# Fitting a minibinder to an ACT domain-containing protein

The surface in front of us is made of β-strands, their neighbouring loops and one side of a helix. It belongs to an ACT domain-containing protein from Eubacteriales, and our candidate for covering it is a 63-residue minibinder.

Here is the target: MFVKQLSVFVENKQGALSDVVALLSENGINMRAISIADTQDFGVLRMIVQDCEKAKAVLKAEKVIVAVNEVVAVELADKPGALSEVLKVLSGGGVNVEYMYAFVNPVKQSSACVVLRATDNEKAAGLLKERNIPLISQEELDAI

And here is the starting binder: GKPEIIVELERKSENRVLGRYKEGDEVKGELLVEDDPSVENFINFAKRIARKDKRPLRIEIKQ

Predicted starting complex, target first:
């Protein structure tokens, strides 16, 4: 069970990020989470958005380099060590995490969530489910 | 100067090409593209960086 993420390649020039954000906003697309990584040559913008397929189409029509990926969304218990537990479960099962970023879940007073991409997302999800660590579904994200 | 940019294109299926933006053996970004305009856009993205930075660019087709 995975959620959809946009991955957008942006040139390292002034305004490139704001142009992508503005284009999505002008088309009524809400951002739920955002992360940017710099590769020296360009940035990789990772986003969780409402209506991922519309967002992809909007960006593609403007010749923006975009793809949709699947990622794992994890609800963290509101206690010390919750993230460490997730990482220990994954590493103990031999799962490599490629990246991770924070996701704000406004639905409940439980506030801490993370999005992660593993080399093997199915194995990651399975290990977390065995340990009763709650995963957030696409349906749950769409209801927010 | 700055190192050569390599755009590596690997056909995964009839309608899917994996594009990699590389520097030597280092993959700096990859993207699965689903149509010819998206492949062209990916190549043009790399060409713009190469032109801006005055770097050589090479396109590789992986079998």

Nothing here is measured in a lab: the structures are predicted, and each effect is judged by how the modelled interface scores. Each trial makes one substitution in the running best, and only improvements are carried forward.

## 1. Y21F

We begin by removing the hydroxyl from Y21, on the binder's second strand. The starting design has no reliable placement on the target, so its contacts are unknown. The variant is inferior by the score. It cannot be placed either, which leaves us without a structural explanation.

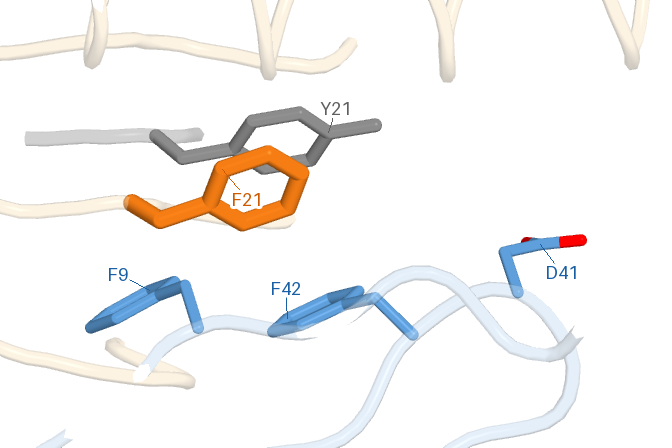
Y21F near target F9, D41 and F42, with the old side chain gray, the new one orange and target residues blue. The close-ups each come from a single predicted structure, whose polar contacts are dashed; a bond that most other predictions lack is treated as absent in the text.

## 2. K28R

On the third strand, binder K28, its partners also unknown, becomes arginine. This comes out behind in the prediction. The pose remains uncertain, so we cannot say why.

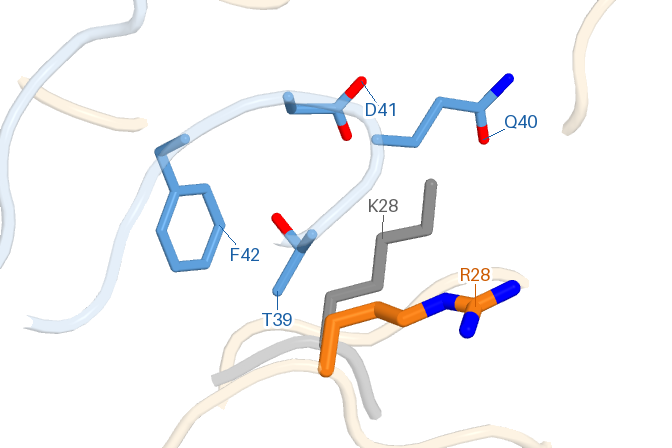
K28R beside target T39, Q40, D41 and F42.

## 3. E23S

Back on the second strand, binder E23, with no contacts we can trust, becomes a small, neutral serine. Predicted affinity rises sharply, and we have a new running best. The binder now takes a definite pose, with its S23 just grazing target D41. Plausibly, the glutamate was repelling that aspartate.

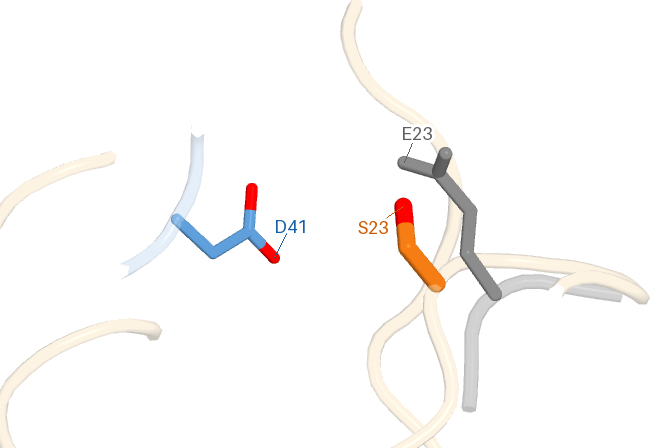
E23S beside target D41.

## 4. R55K

R55, in a binder loop, forms a salt bridge with target D41. What about lysine? The substitution is predicted to be harmful. The bridge survives, so charge alone seems insufficient; arginine's broad guanidinium group may meet the carboxylate better.

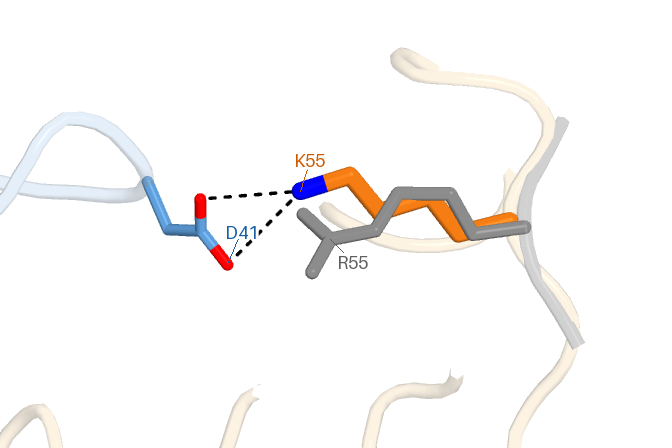
R55K with target D41.

## 5. F45L

Now we put leucine in place of F45, on the binder's helix, whose ring rests against target F9, V10, E11, F42 and I65. This is predicted to destabilize the complex severely. No dependable pose remains, suggesting that the ring is an anchor that the smaller leucine cannot replace.

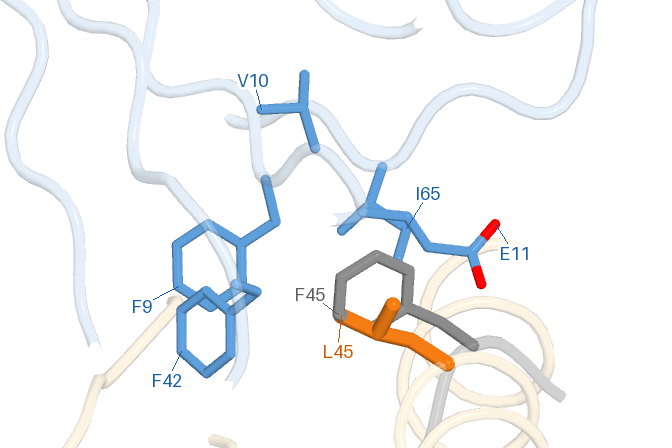
F45L among target F9, V10, E11, F42 and I65.

## 6. D35Q

Binder loop residue D35, salt-bridged to target K60, becomes glutamine. Predicted affinity falls. The neutral amide finds no lasting partner on the target, and the lost charge pair is the likely cost.

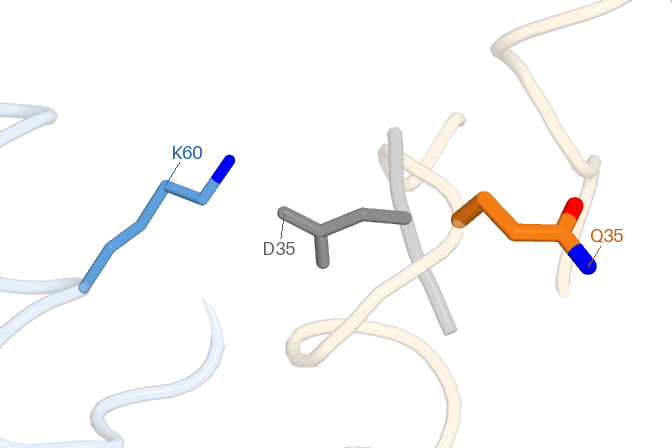
D35Q near target K60.

## 7. K28I

Binder K28 lies against target T39 and F42 and hydrogen-bonds to the T39 backbone. With isoleucine there, the design is inferior by the score. The new side chain touches target Q40 and F42, and binder E26 gains a hydrogen bond to that Q40. Apparently these do not repay the lost backbone bond.

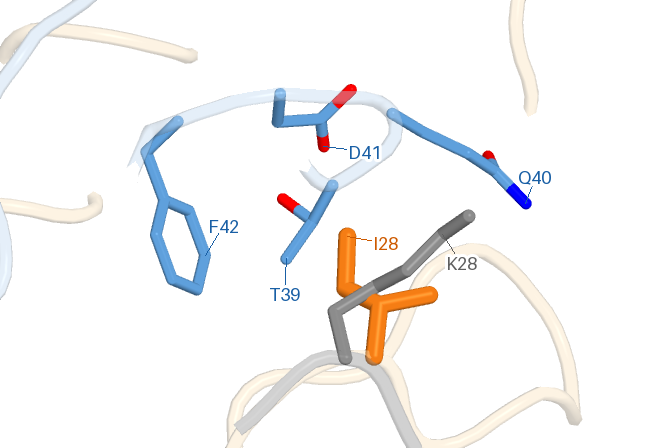
K28I beside target T39, Q40, D41 and F42.

## 8. L31M

Methionine replaces L31, which reaches from the binder's third strand to target F9, I65 and A67. The variant comes out ahead in the prediction and becomes the running best. Methionine keeps those neighbours and adds target S7, V8 and V66, probably because a longer, unbranched chain spreads more easily across the strands.

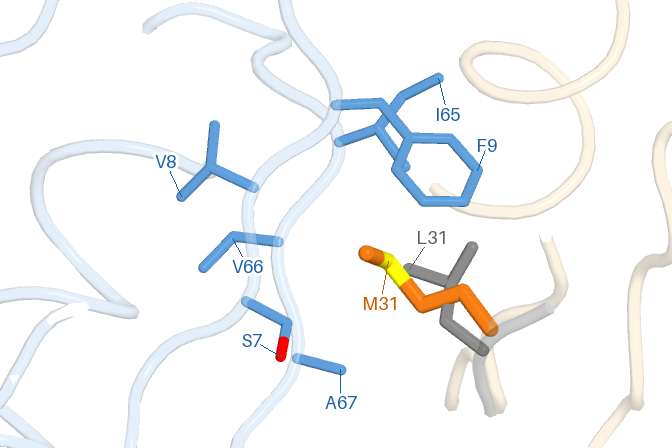
L31M against target S7, V8, F9, I65, V66 and A67.

## 9. N41E

On the binder's helix, N41 leans on target K63, and here it becomes glutamate. The change is predicted to be harmful. No salt bridge forms; the glutamate only brushes target K63 and I65. Meanwhile, binder I49 meets target D41, and binder E34 loses its bridge to target K60, which may account for the setback.

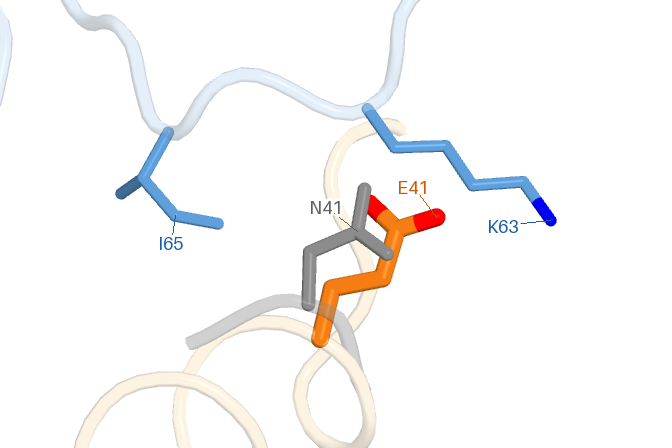
N41E near target K63 and I65.

## 10. F42Y

The binder has its own F42, on the helix, touching target F9 and I65. When it becomes tyrosine, predicted affinity falls. The partners are unchanged, so the contacts offer no explanation, though a hydroxyl may be awkward in such nonpolar company.

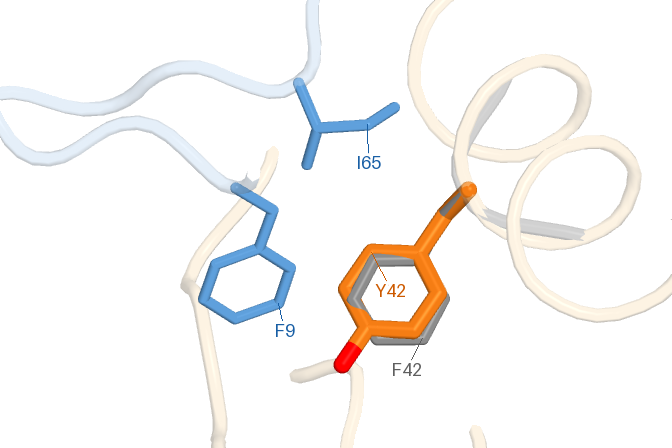
Binder F42Y against target F9 and I65.

## 11. R55L

We return to binder R55, paired with target D41, and substitute leucine. The design comes out far behind in the prediction and can no longer be placed reliably. Leucine cannot make the salt bridge, which suggests that this pairing helps hold the binder in position.

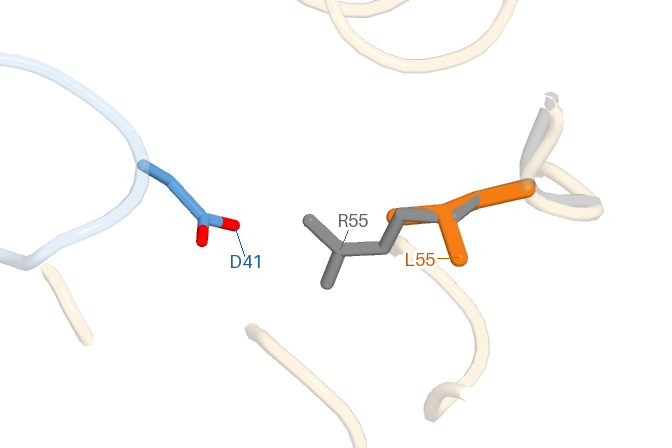
R55L near target D41, with the variant laid onto the earlier design's pose.

## 12. S23F

Binder S23, in glancing contact with target D41, becomes phenylalanine. The result is far inferior by the score. The ring presses on target D41 and F42, and its neighbours rearrange. Binder Y21 abandons target D41, hydrogen bond included, and meets target F9; binder K28 leaves target T39 and bridges to target D41. Bulk here seems to displace useful interactions.

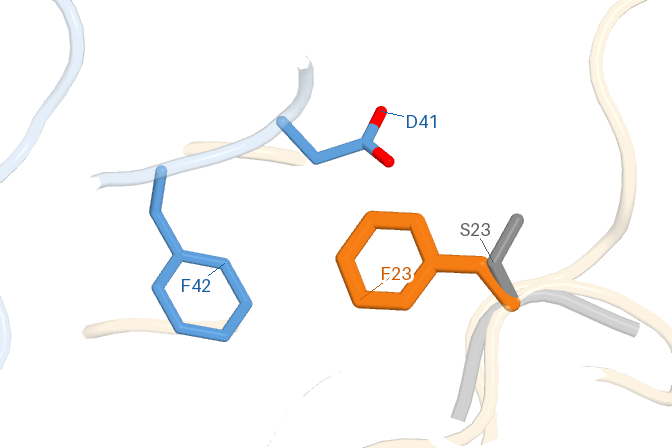
S23F beside target D41 and F42.

## 13. D35N

Next, binder D35, still bridged to target K60, becomes the similarly shaped asparagine. This is predicted to destabilize the complex. Only a faint contact with the lysine remains. Taken together with glutamine, the result points to the negative charge as the useful feature.

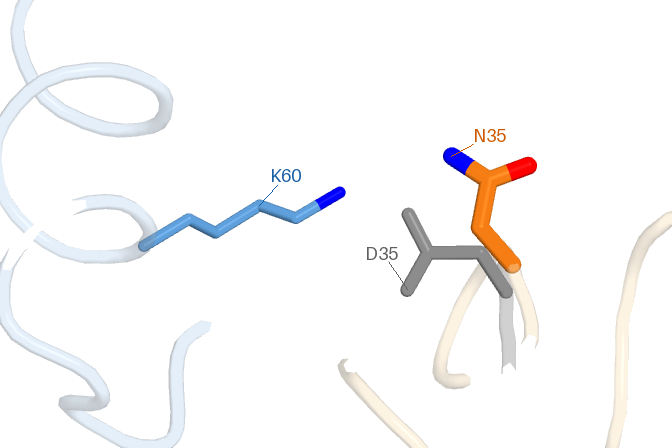
D35N near target K60.

## 14. F45M

Methionine now takes the place of binder F45, amid target F9, V10, E11, F42 and I65. Predicted affinity falls. Methionine keeps these partners except V10, but binder E34, R48 and I49 lose contacts with target K60, E11 and F42, respectively. As with leucine, the likely lesson is that a broad, rigid ring seats the helix better.

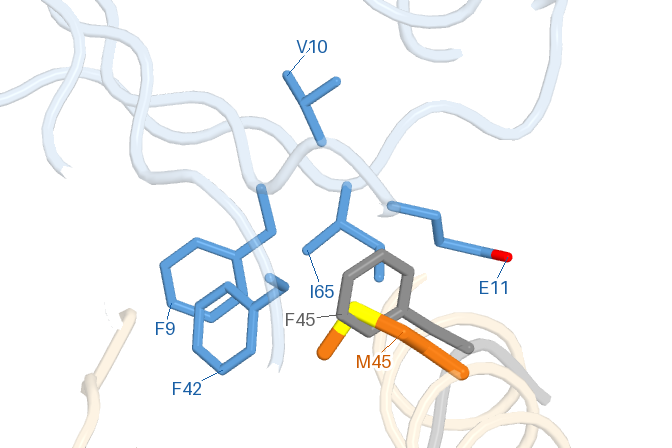
F45M among target F9, V10, E11, F42 and I65.

## 15. K28F

Binder K28, touching target T39 and F42 and bonded to the T39 backbone, becomes phenylalanine. The substitution is predicted to be very harmful. The ring sits on target D41 and F42, with no backbone bond. Binder Y21 again trades target D41 for F9, and binder F42 loses target I65. The ring probably crowds the target's loop while removing a polar link to it.

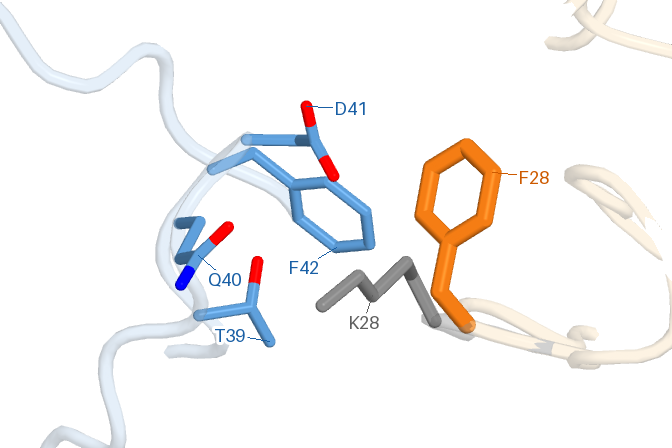
K28F beside target T39, Q40, D41 and F42.

## 16. R55K

Lysine again replaces binder R55, the partner of target D41, now with L31M present. In the prediction, it comes out behind. The salt bridge persists, but binder K52 loses its hydrogen bond to the backbone of target N12. Arginine's reach and shape may help align this end of the helix.

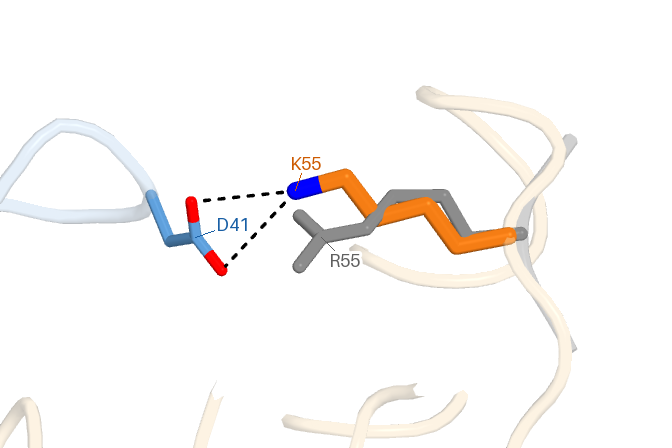
R55K beside target D41.

## 17. G19L

G19, on the binder's second strand, has no consistent contact with the target. Changing it to leucine is predicted to stabilize the complex greatly, and this becomes the running best. The leucine merely skims target I65, while the bridge to target K60 passes from binder D35 to D36. Those contacts hardly explain so large a gain; perhaps leucine stiffens the strand or fills space within the binder.

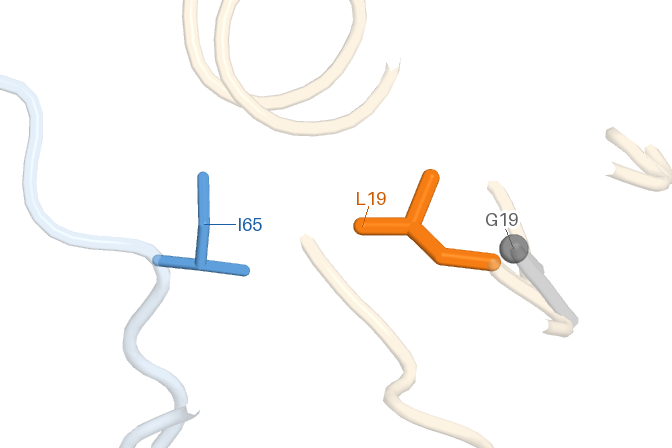
G19L near target I65.

## 18. Y21K

Binder Y21 rests on target D41 and F42 and hydrogen-bonds to that aspartate. With lysine in its place, the design is inferior by the score. The lysine bridges to target D41, touches target F42 and bonds to its backbone, while binder L19 and F42 gain contacts with target F9 and F42, respectively. However, binder K28 loses its hold on target T39 and F42, and binder R48 approaches the like-charged target K13. These costs probably outweigh the gains.

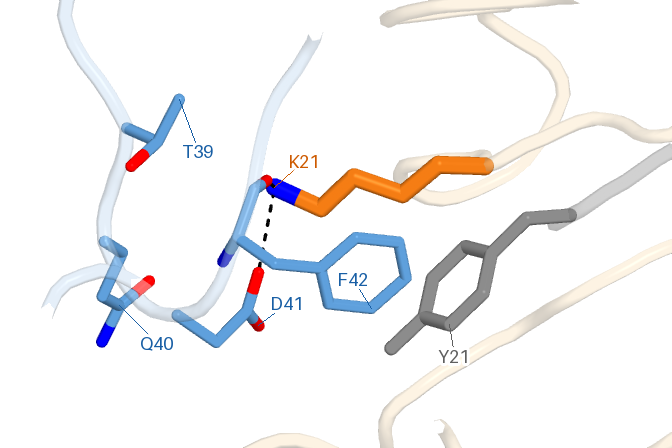
Y21K beside target T39, Q40, D41 and F42.

## What this target wants from a binder

Our overall best carries E23S, L31M and G19L. It is far superior to the start by the score, and its interface is predicted with confidence.

Here is its sequence: GKPEIIVELERKSENRVLLRYKSGDEVKGEMLVEDDPSVENFINFAKRIARKDKRPLRIEIKQ

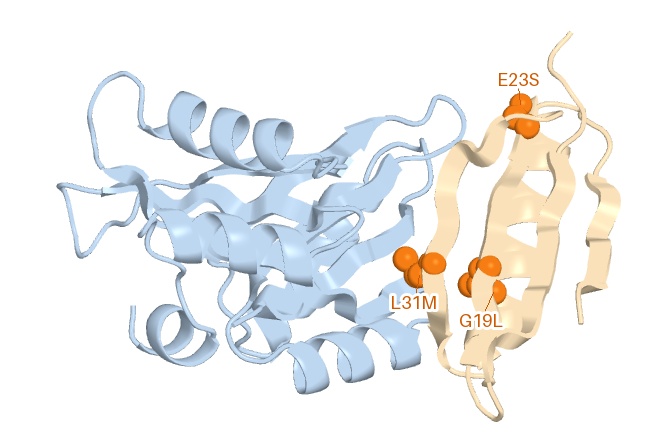
The final complex, with the target pale blue, the binder pale orange and the side chains changed by E23S, L31M and G19L as orange spheres.

The predictions favor a nonpolar centre over target F9 and I65. On the binder, that means phenylalanine at 45, phenylalanine over tyrosine at 42, and a flexible methionine at 31. Leucine is strongly preferred to glycine at 19, possibly for supporting the fold.

Around that centre, they favor well-placed polar groups. Target D41 takes a salt bridge from binder R55 and a hydrogen bond from binder Y21, while binder K28 holds the backbone of target T39. Nearby, binder position 23 does best small and uncharged. The target's helix is met with acids: binder E34 pairs with target K56 and K60, and a binder loop aspartate, D36 in the final design, also pairs with K60.

They disfavor an acid at binder position 23, bulky rings at 23 or 28, neutralizing the loop partner of target K60, and giving up binder F45 or R55. And a new contact is worth judging by what it displaces, since several variants gain one and still fall behind in the prediction.